Design review of a minibinder against 7,8-dihydroneopterin aldolase

The target was 7,8-dihydroneopterin aldolase from Actinomycetota.

Target sequence: MSDVITLKGIWGFGYHGVFDHEAKNGQDFFVDLEIHLDLSKASVSDDLHDTIDYGALADVVVEEITGERVQLIERLAGRIAERIKQGHPEISKIAVTVHKPKAPISAQASDISVTITR

Starting binder sequence: SAERERLKELFKQAQGLIATGKFDAKNPEHRRLFREAGKAAKRFVRENGYQGRLSLEEVLELLDKMIDHPEKLTKEDKRKVRRVFNDLLKML

Predicted starting complex, target first:
């Protein structure tokens, strides 16, 4: 049982994907973060040093979305999870969900996403 | 509007060359695109401001480097350029 910081809908424009048109044209990506850590101290102290800088987390996400192309959103989600967790050892668990709402699949779907937990 | 859509296309094309690793400073078409995108971005931020982590001065200096000396863009510069254009697309 742990406290949670949630960031939802972090947007960026990126070129990730396996298809040539994805690399050529790019598309919107949205990322959700679910950060598990102990917030009991921050909840009492009201001290910024007792919690994580949410803006910095969002910046890491946008940097990865706009970064060098990878083929799989699983790889993108994994890189985001690794960077954030490595930079914040107080995080006990992180779930990173990458949404690719315009993924080119033959079936009709409103969204496609992958969640990586670390 | 037609101008907004033109700017989006231009910014995406410049960002894409960097994000996919395809930018070639010796390619005249790539240099022209960077020059056009950089000049349009400078005009846009001067008229509308910039909403991001970099200061307006830092953004303008980076865009000048993109326009005048794209061959000197470091890996860190390219990362910043990708972020700047993402922020501009968000503003459009």
């Amino acid at each position: 049982m742990s406290d949670v910081i949630t960031l939802k809908g972090i947007w960026g424009f990126g070129y990730h994907g396996v298809f040539d048109h994805e690399a050529k044209n790019g598309q919107d990506f949205f990322v959700d973060l679910e950060i598990h850590l102990d917030l009991s101290k921050a909840s009492v102290s009201d001290d910024l040093h007792d919690t994580i800088d949410y803006g910095a987390l969002a910046d890491v996400v946008v940097e990865e979305i706009t970064g060098e192309r990878v083929q799989l959103i699983e790889r993108l989600a994994g890189r985001i999870a690794e960077r954030i967790k490595q930079g914040h050892p107080e995080i006990s668990k992180i779930a990173v969900t990458v949404h690719k709402p315009k993924a080119p699949i033959s079936a009709q779907a409103s969204d496609i996403s992958v969640t990586i937990t670390r | 509007s037609a101008e907004r859509e033109r700017l989006k296309e231009l910014f995406k094309q410049a960002q894409g060359l960097i994000a996919t690793g395809k930018f070639d400073a010796k390619n005249p078409e790539h240099r022209r695109l960077f020059r056009e995108a950089g000049k349009a971005a400078k005009r846009f931020v001067r008229e509308n401001g910039y909403q991001g982590r970099l200061s307006l001065e830092e953004v303008l200096e980076l865009l000048d480097k993109m326009i005048d000396h794209p061959e000197k863009l470091t890996k860190e510069d390219k990362r910043k350029v990708r972020r700047v254009f993402n922020d501009l697309l968000k503003m459009l």

All structures and binding outcomes here came from prediction, and none was measured.

1. The first round made the replacements R82W+K90N in helix 4 of the starting binder. Arg82 had rested against target Thr66 and Gly67, hydrogen bonding to the Thr66 backbone, while Lys90 had lain against target Trp11. The variant was predicted to engage the target far less strongly than the starting design, which remained the current lead. No reliable binding arrangement emerged. Losing the arginine's hydrogen bond may have mattered, but the two effects could not be separated.

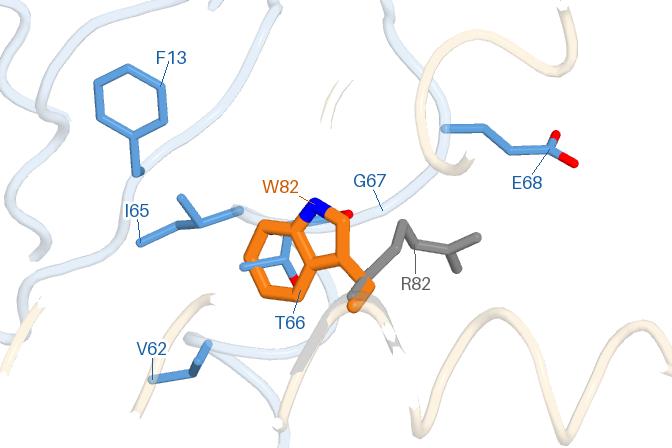
R82W overlaid on the earlier design's pose, with the old side chain gray, the new one orange, and target residues including Thr66 and Gly67 blue. In every panel, a dashed line is a polar contact in that particular model; the text follows the consensus of the predictions, so the two can differ.

2. R83V+N86T also altered helix 4. Binder Arg83 had formed a salt bridge with target Asp59 and touched Val62, while binder Asn86 had contacted target Trp11 and Thr66 and hydrogen bonded to the Phe13 backbone. Relative to the current lead, the pair seemed in prediction to strongly disfavor complex formation. The binder could not be placed with confidence. Valine cannot form a salt bridge, and threonine may have been too short to reach the target backbone.

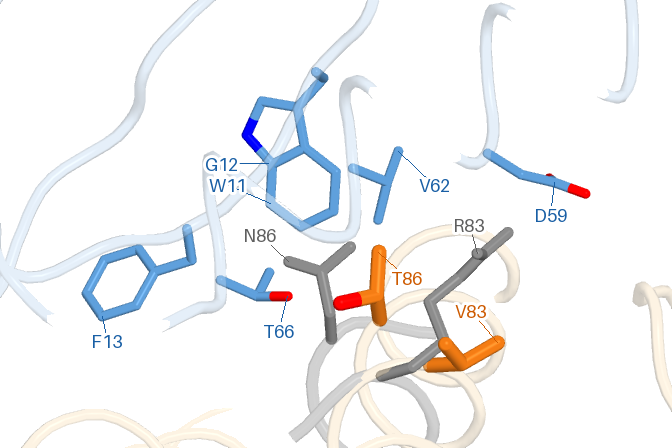
R83V+N86T with target Trp11, Phe13, Asp59, Val62 and Thr66.

3. The change was G16A in helix 1, where binder Gly16 had only grazed target Tyr15. The predicted hold on the target was neither much tighter nor much looser, and glycine stayed. Ala16 settled against target Tyr15 and binder Gln15 gained a hydrogen bond to that tyrosine, but binder Thr20 lost contact with it. The gains and the loss may have cancelled.

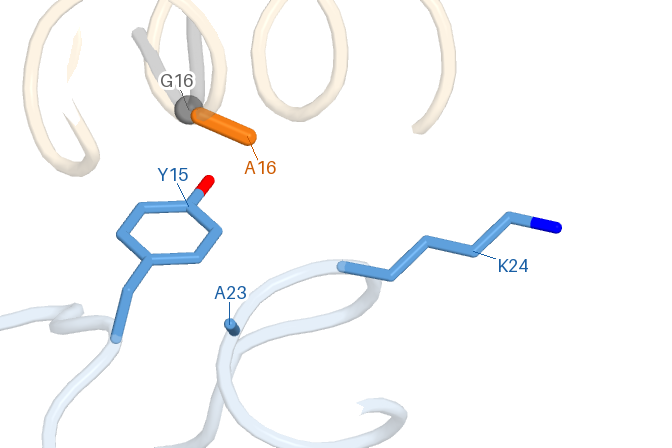
G16A with target Tyr15, Ala23 and Lys24.

4. A19N replaced a helix 1 alanine that had touched target Tyr15 and shared a backbone-to-backbone hydrogen bond with target Arg69. As modeled, it appeared to impair binding and was set aside. Asn19 still met Tyr15 but bonded to the backbone of target Thr66 and Gly67 instead of Arg69. Binder Gly16 gained a backbone hydrogen bond to target Tyr15, while binder Thr20 lost target Tyr15 and Ala23, and binder Arg82 slipped off target Gly67. The larger side chain probably made its bonds at the expense of the surrounding fit.

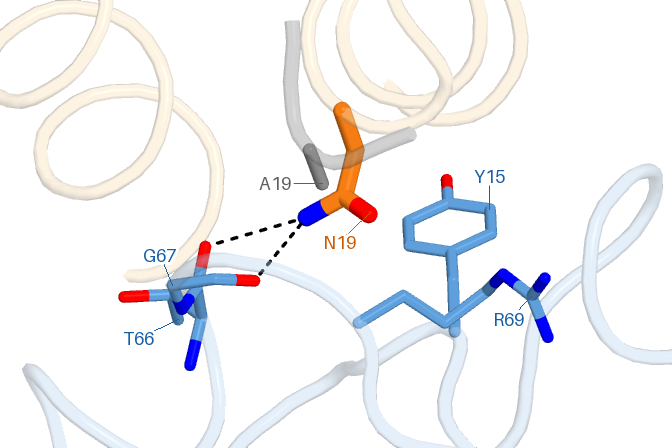
A19N with target Tyr15, Thr66, Gly67 and Arg69.

5. R53K+N86F changed the binder's loop residue Arg53, which had lain against target Asp59 in a salt bridge, and its Asn86, the partner of target Trp11, Phe13 and Thr66. With both in the sequence, affinity was expected to be much lower, so neither was kept. The complex was too uncertain to assign contacts. Lysine preserves the charge whereas phenylalanine adds bulk and removes a hydrogen bond, making N86F the likelier, though unproven, cause.

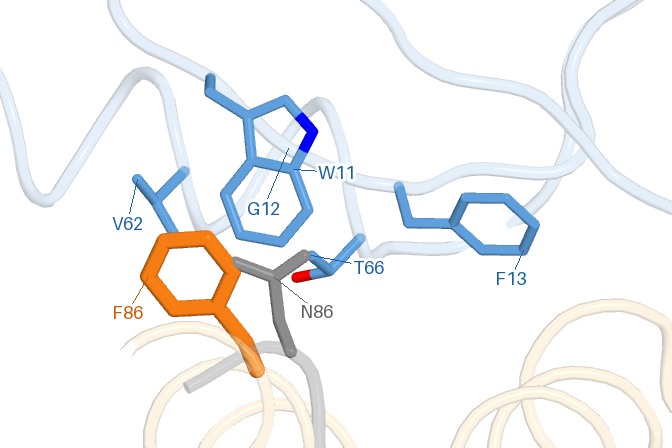
N86F with target Trp11, Phe13, Val62 and Thr66.

6. In K12Y+R82K, binder Lys12 had leaned on target Phe13 and made a backbone hydrogen bond to target Tyr15, and binder Arg82 had held target Thr66 and Gly67. This variant was computed to engage the target much less strongly than the current lead did. It gave no dependable pose. Keeping a positive charge at position 82 did not suffice, perhaps because lysine lacks arginine's reach or because the new tyrosine fitted poorly.

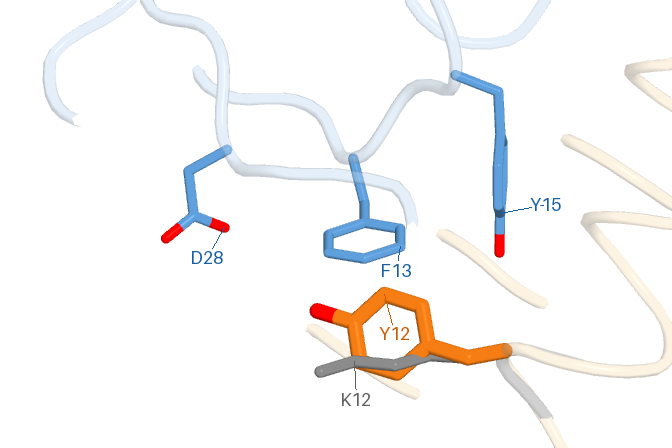
K12Y overlaid on the earlier design's pose, with target Phe13, Tyr15 and Asp28.

7. A19S+R82Y altered binder Ala19, next to target Tyr15 and Arg69, and binder Arg82, next to target Thr66 and Gly67. Compared with the current lead, the pair was predicted to disfavor complex formation heavily. The binding geometry was again unresolved. Three different replacements of Arg82 had now accompanied large losses, suggesting a need for arginine, although each came with a second replacement.

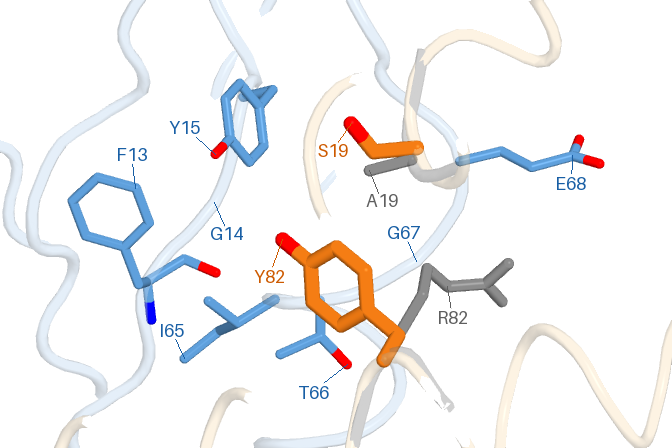
A19S+R82Y overlaid on the earlier design's pose, with target Phe13, Tyr15, Thr66 and Gly67.

8. This round's change was R83H, at the arginine that had paired with target Asp59 and touched Val62. The modeled hold on the target was looser, and arginine stayed. His83 reached both residues but formed no salt bridge. Helix 1 also suffered, as binder Gln15, Ala19 and Thr20 lost their links to target Tyr15, Arg69 and Ala23, respectively. A shorter, mostly neutral histidine probably anchored the binder less well beside the acidic Asp59.

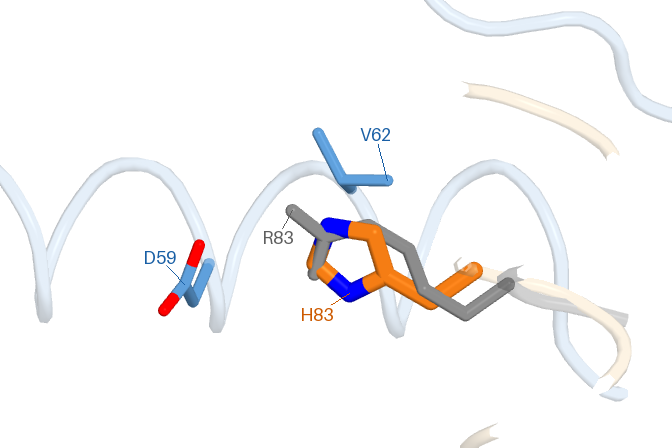
R83H with target Asp59 and Val62.

9. K90F replaced the helix 4 lysine that had lain against target Trp11. In the model it appeared to enhance binding, and the variant became the current lead. Phe90 met the same tryptophan, with no contacts changing elsewhere. An aromatic ring probably offered the indole a broader, more rigid nonpolar surface than the flexible, charged lysine had.

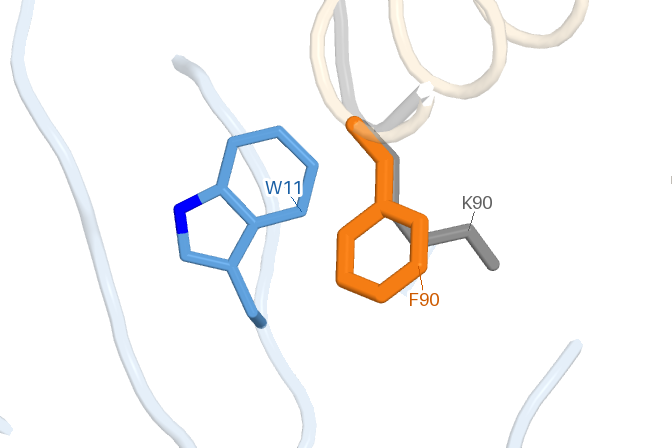
K90F with target Trp11.

10. E9D shortened binder Glu9, a helix 1 residue with no lasting target contact. Once it was in the sequence, predicted affinity was essentially unchanged, and it was not carried forward. Asp9 also stayed clear of the target, so exchanging one acid for another presumably mattered little.

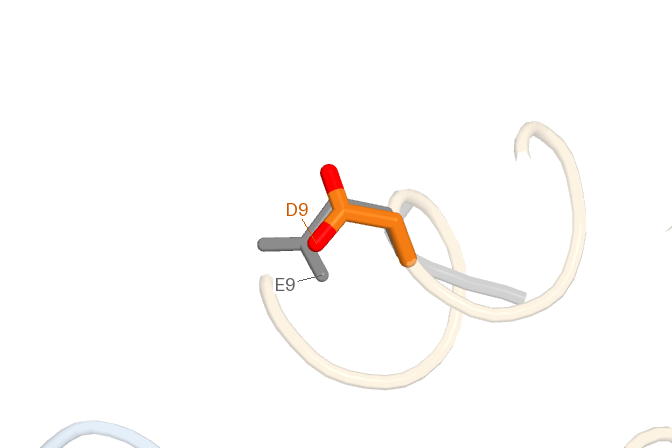
E9D, with no target residue near enough to draw.

11. R83N+L89F changed binder Arg83, the partner of target Asp59 and Val62, and binder Leu89, which had sat against target Phe13. The variant was predicted to engage the target far more weakly than the current lead did. No trustworthy complex was obtained. Loss of the salt bridge was a plausible cause, as with valine and histidine at position 83, but crowding by Phe89 could have contributed.

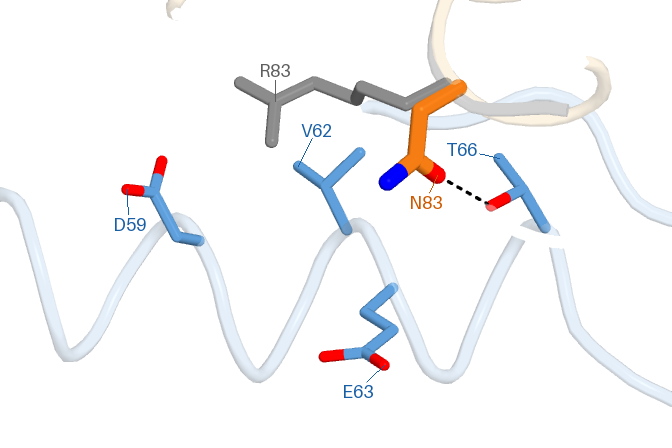
R83N with target Asp59, Val62, Glu63 and Thr66.

12. L54Y replaced a binder loop leucine that had made no consistent contact with the target. Relative to the current lead, it seemed in prediction to favor complex formation, and it was kept alongside K90F. Tyr54 made no consistent contact either, and neighboring Arg53 stopped packing against target Asp59 while retaining the salt bridge. These contacts did not explain the gain.

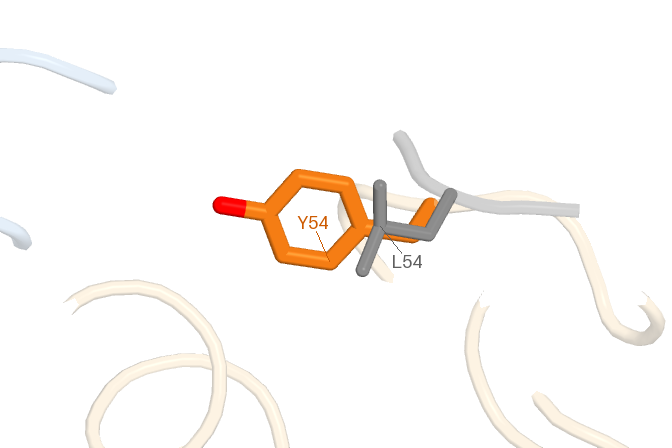
L54Y, with no target residue near enough to draw.

13. The change was Q15V+G16K in helix 1, where binder Gln15 had rested on target Tyr15 and binder Gly16 had just brushed it. The computed hold on the target was looser, and the pair was dropped. Val15 lost steady contact, while Lys16 reached target Tyr15 and Lys24 and hydrogen bonded to the latter's backbone. Binder Ala19 and Thr20 both came off target Tyr15, and Thr20 also left target Ala23. The long lysine may have displaced this end of the helix, though valine could share the blame.

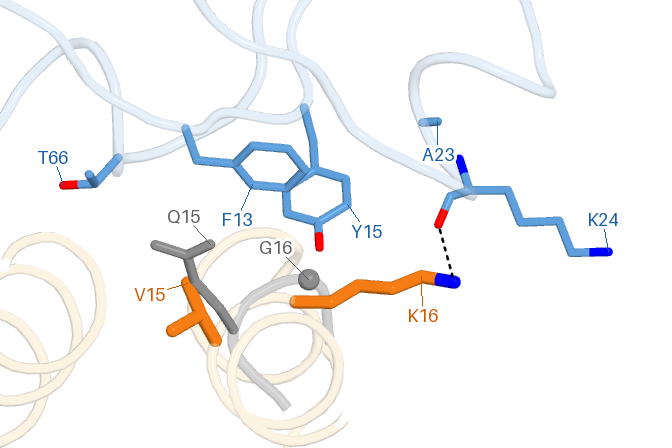
Q15V+G16K with target Phe13, Tyr15, Ala23 and Lys24.

14. M91Q replaced a helix 4 methionine that had no persistent target partner. As modeled, it appeared to leave binding largely unaffected, so Met91 stayed. Gln91 found no partner either, suggesting that this position contributed little despite adjoining binder Phe90.

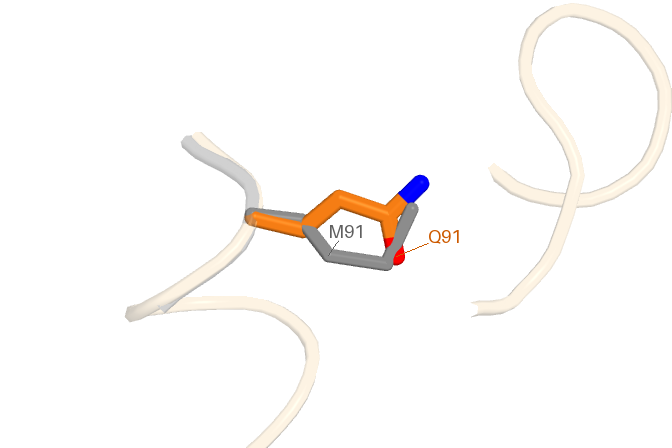
M91Q, with no target residue near enough to draw.

15. L89I+F90V changed binder Leu89 and Phe90, which had lain against target Phe13 and Trp11, respectively. With these in the sequence, expected affinity was far lower, and the current lead stood. Both new residues touched Trp11, so position 89 no longer covered Phe13. Binder Gln15 also lost target Tyr15, and binder Ala19 lost its backbone bond to target Arg69. The beta-branched side chains probably matched the aromatic surface less well, and they are also less favorable in a helix.

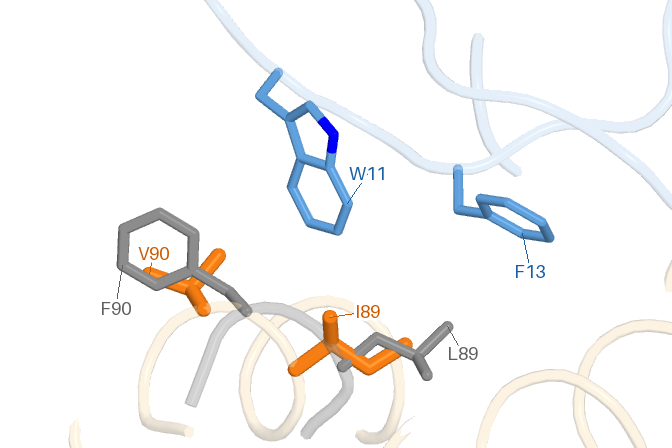
L89I+F90V with target Trp11 and Phe13.

16. E9D came up again, now in a binder carrying Tyr54, with Glu9 still lacking a stable target contact. The variant was predicted to engage the target about as strongly as the current lead did and was not adopted. Asp9 remained outside the interface, as in round 10.

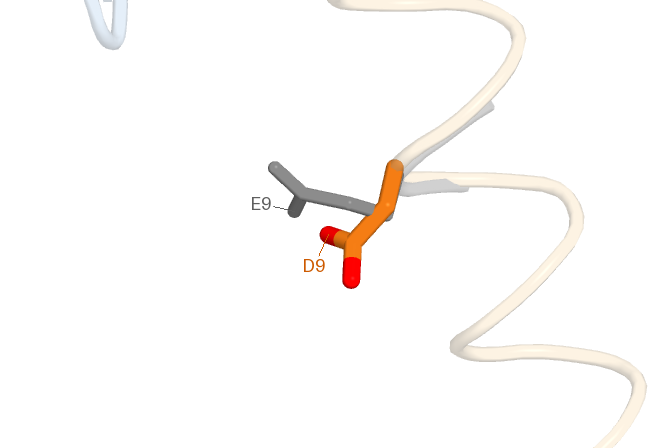
E9D, with no target residue close enough to show.

17. R32K replaced a helix 2 arginine that had no regular contact with the target. Against the current lead, it seemed in the model to leave complex formation about the same, and Arg32 stayed. Lys32 likewise had no target partner and preserved the charge, which probably accounted for the result.

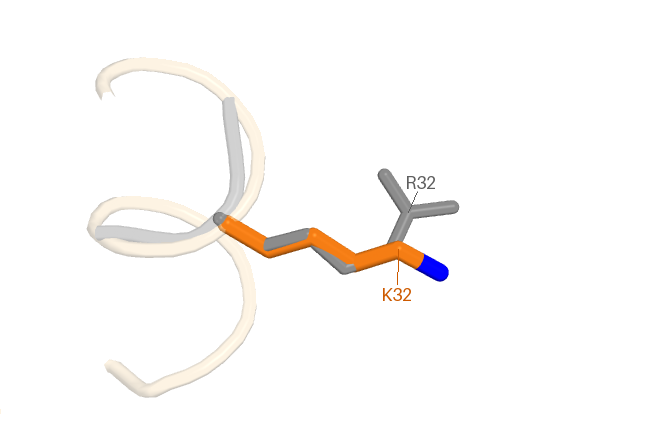
R32K, with no target residue close enough to show.

18. The change was R53D, at the binder loop arginine that had formed a salt bridge with target Asp59. The predicted hold on the target was far looser, and arginine was retained. Asp53 placed a negative charge close to Asp59, so an attraction had likely become a repulsion. As a lone replacement, it tied the loss to this position.

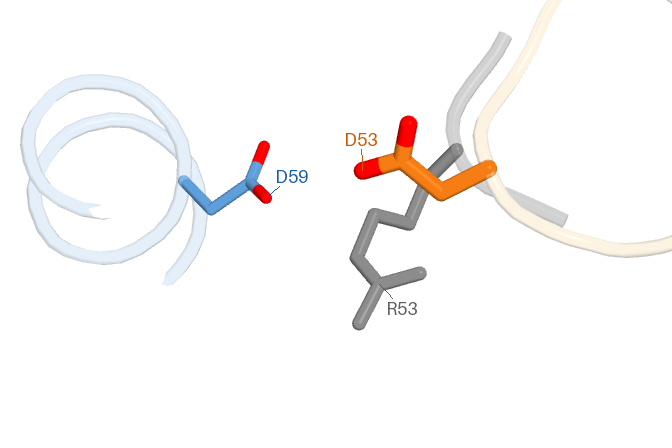
R53D with target Asp59.

19. Q15M+E61A changed binder Gln15, which had rested on target Tyr15, and binder Glu61 in helix 3, which had no sustained target contact. The modeled pair appeared to enhance binding, and both replacements were carried forward. Met15 kept the Tyr15 contact, while Ala61 stayed off the interface. Flexible, nonpolar methionine may have suited the ring better than glutamine, with a reach that valine lacked, but an indirect benefit from E61A could not be excluded.

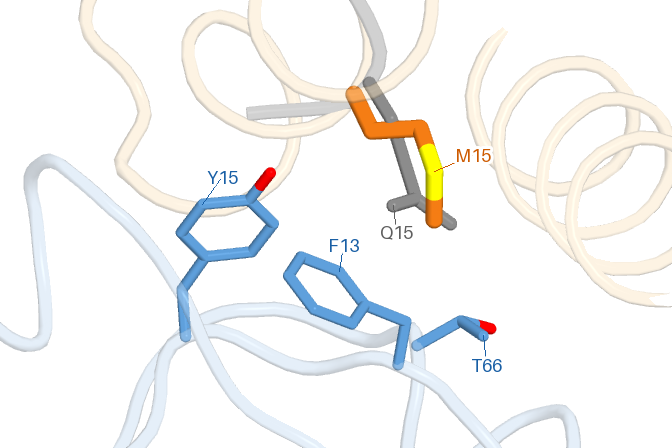
Q15M with target Phe13, Tyr15 and Thr66.

The best design overall carried Q15M+L54Y+E61A+K90F. It was predicted to bind far better than the starting design, with a confidently modeled interface.

Final binder sequence: SAERERLKELFKQAMGLIATGKFDAKNPEHRRLFREAGKAAKRFVRENGYQGRYSLEEVLALLDKMIDHPEKLTKEDKRKVRRVFNDLLFML

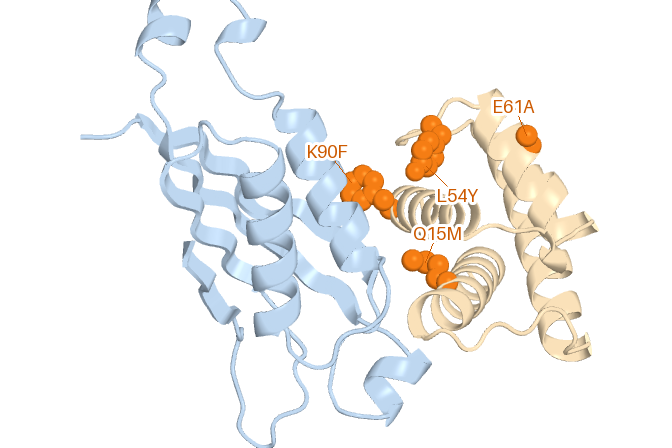
The whole final complex, with the target pale blue, the binder pale orange, and side chains that differ from the start as orange spheres.

The predictions favored a binder that covered the target's aromatic residues with well-fitted, largely nonpolar side chains. Binder Phe90 lay on target Trp11, binder Leu89 and Lys12 on target Phe13, and binder Met15 and Ala19 on target Tyr15. The aromatic ring at position 90 was the only gain traced to a single contacting residue. Small residues at binder positions 16 and 19 appeared to preserve the fit of helix 1, including its backbone bond to target Arg69 and the contact of Thr20 with target Ala23. Binder Tyr54 helped for reasons the contacts did not reveal.

Beside the target's acidic residues, the predictions favored long, positively charged side chains. Binder Arg53 and Arg83 both paired with target Asp59, and replacing either alone weakened predicted binding. Binder Arg79 paired with target Glu63 but was never varied. Binder Arg82 and Asn86 supplied hydrogen bonds to the target backbone and seemed worth keeping, although that evidence came only from paired replacements.

The predictions disfavored a negative charge near target Asp59, a neutral residue at binder position 83, and the beta-branched pair at positions 89 and 90. They also went against variants with larger side chains at positions 16 or 19, where new hydrogen bonds came at the cost of existing packing.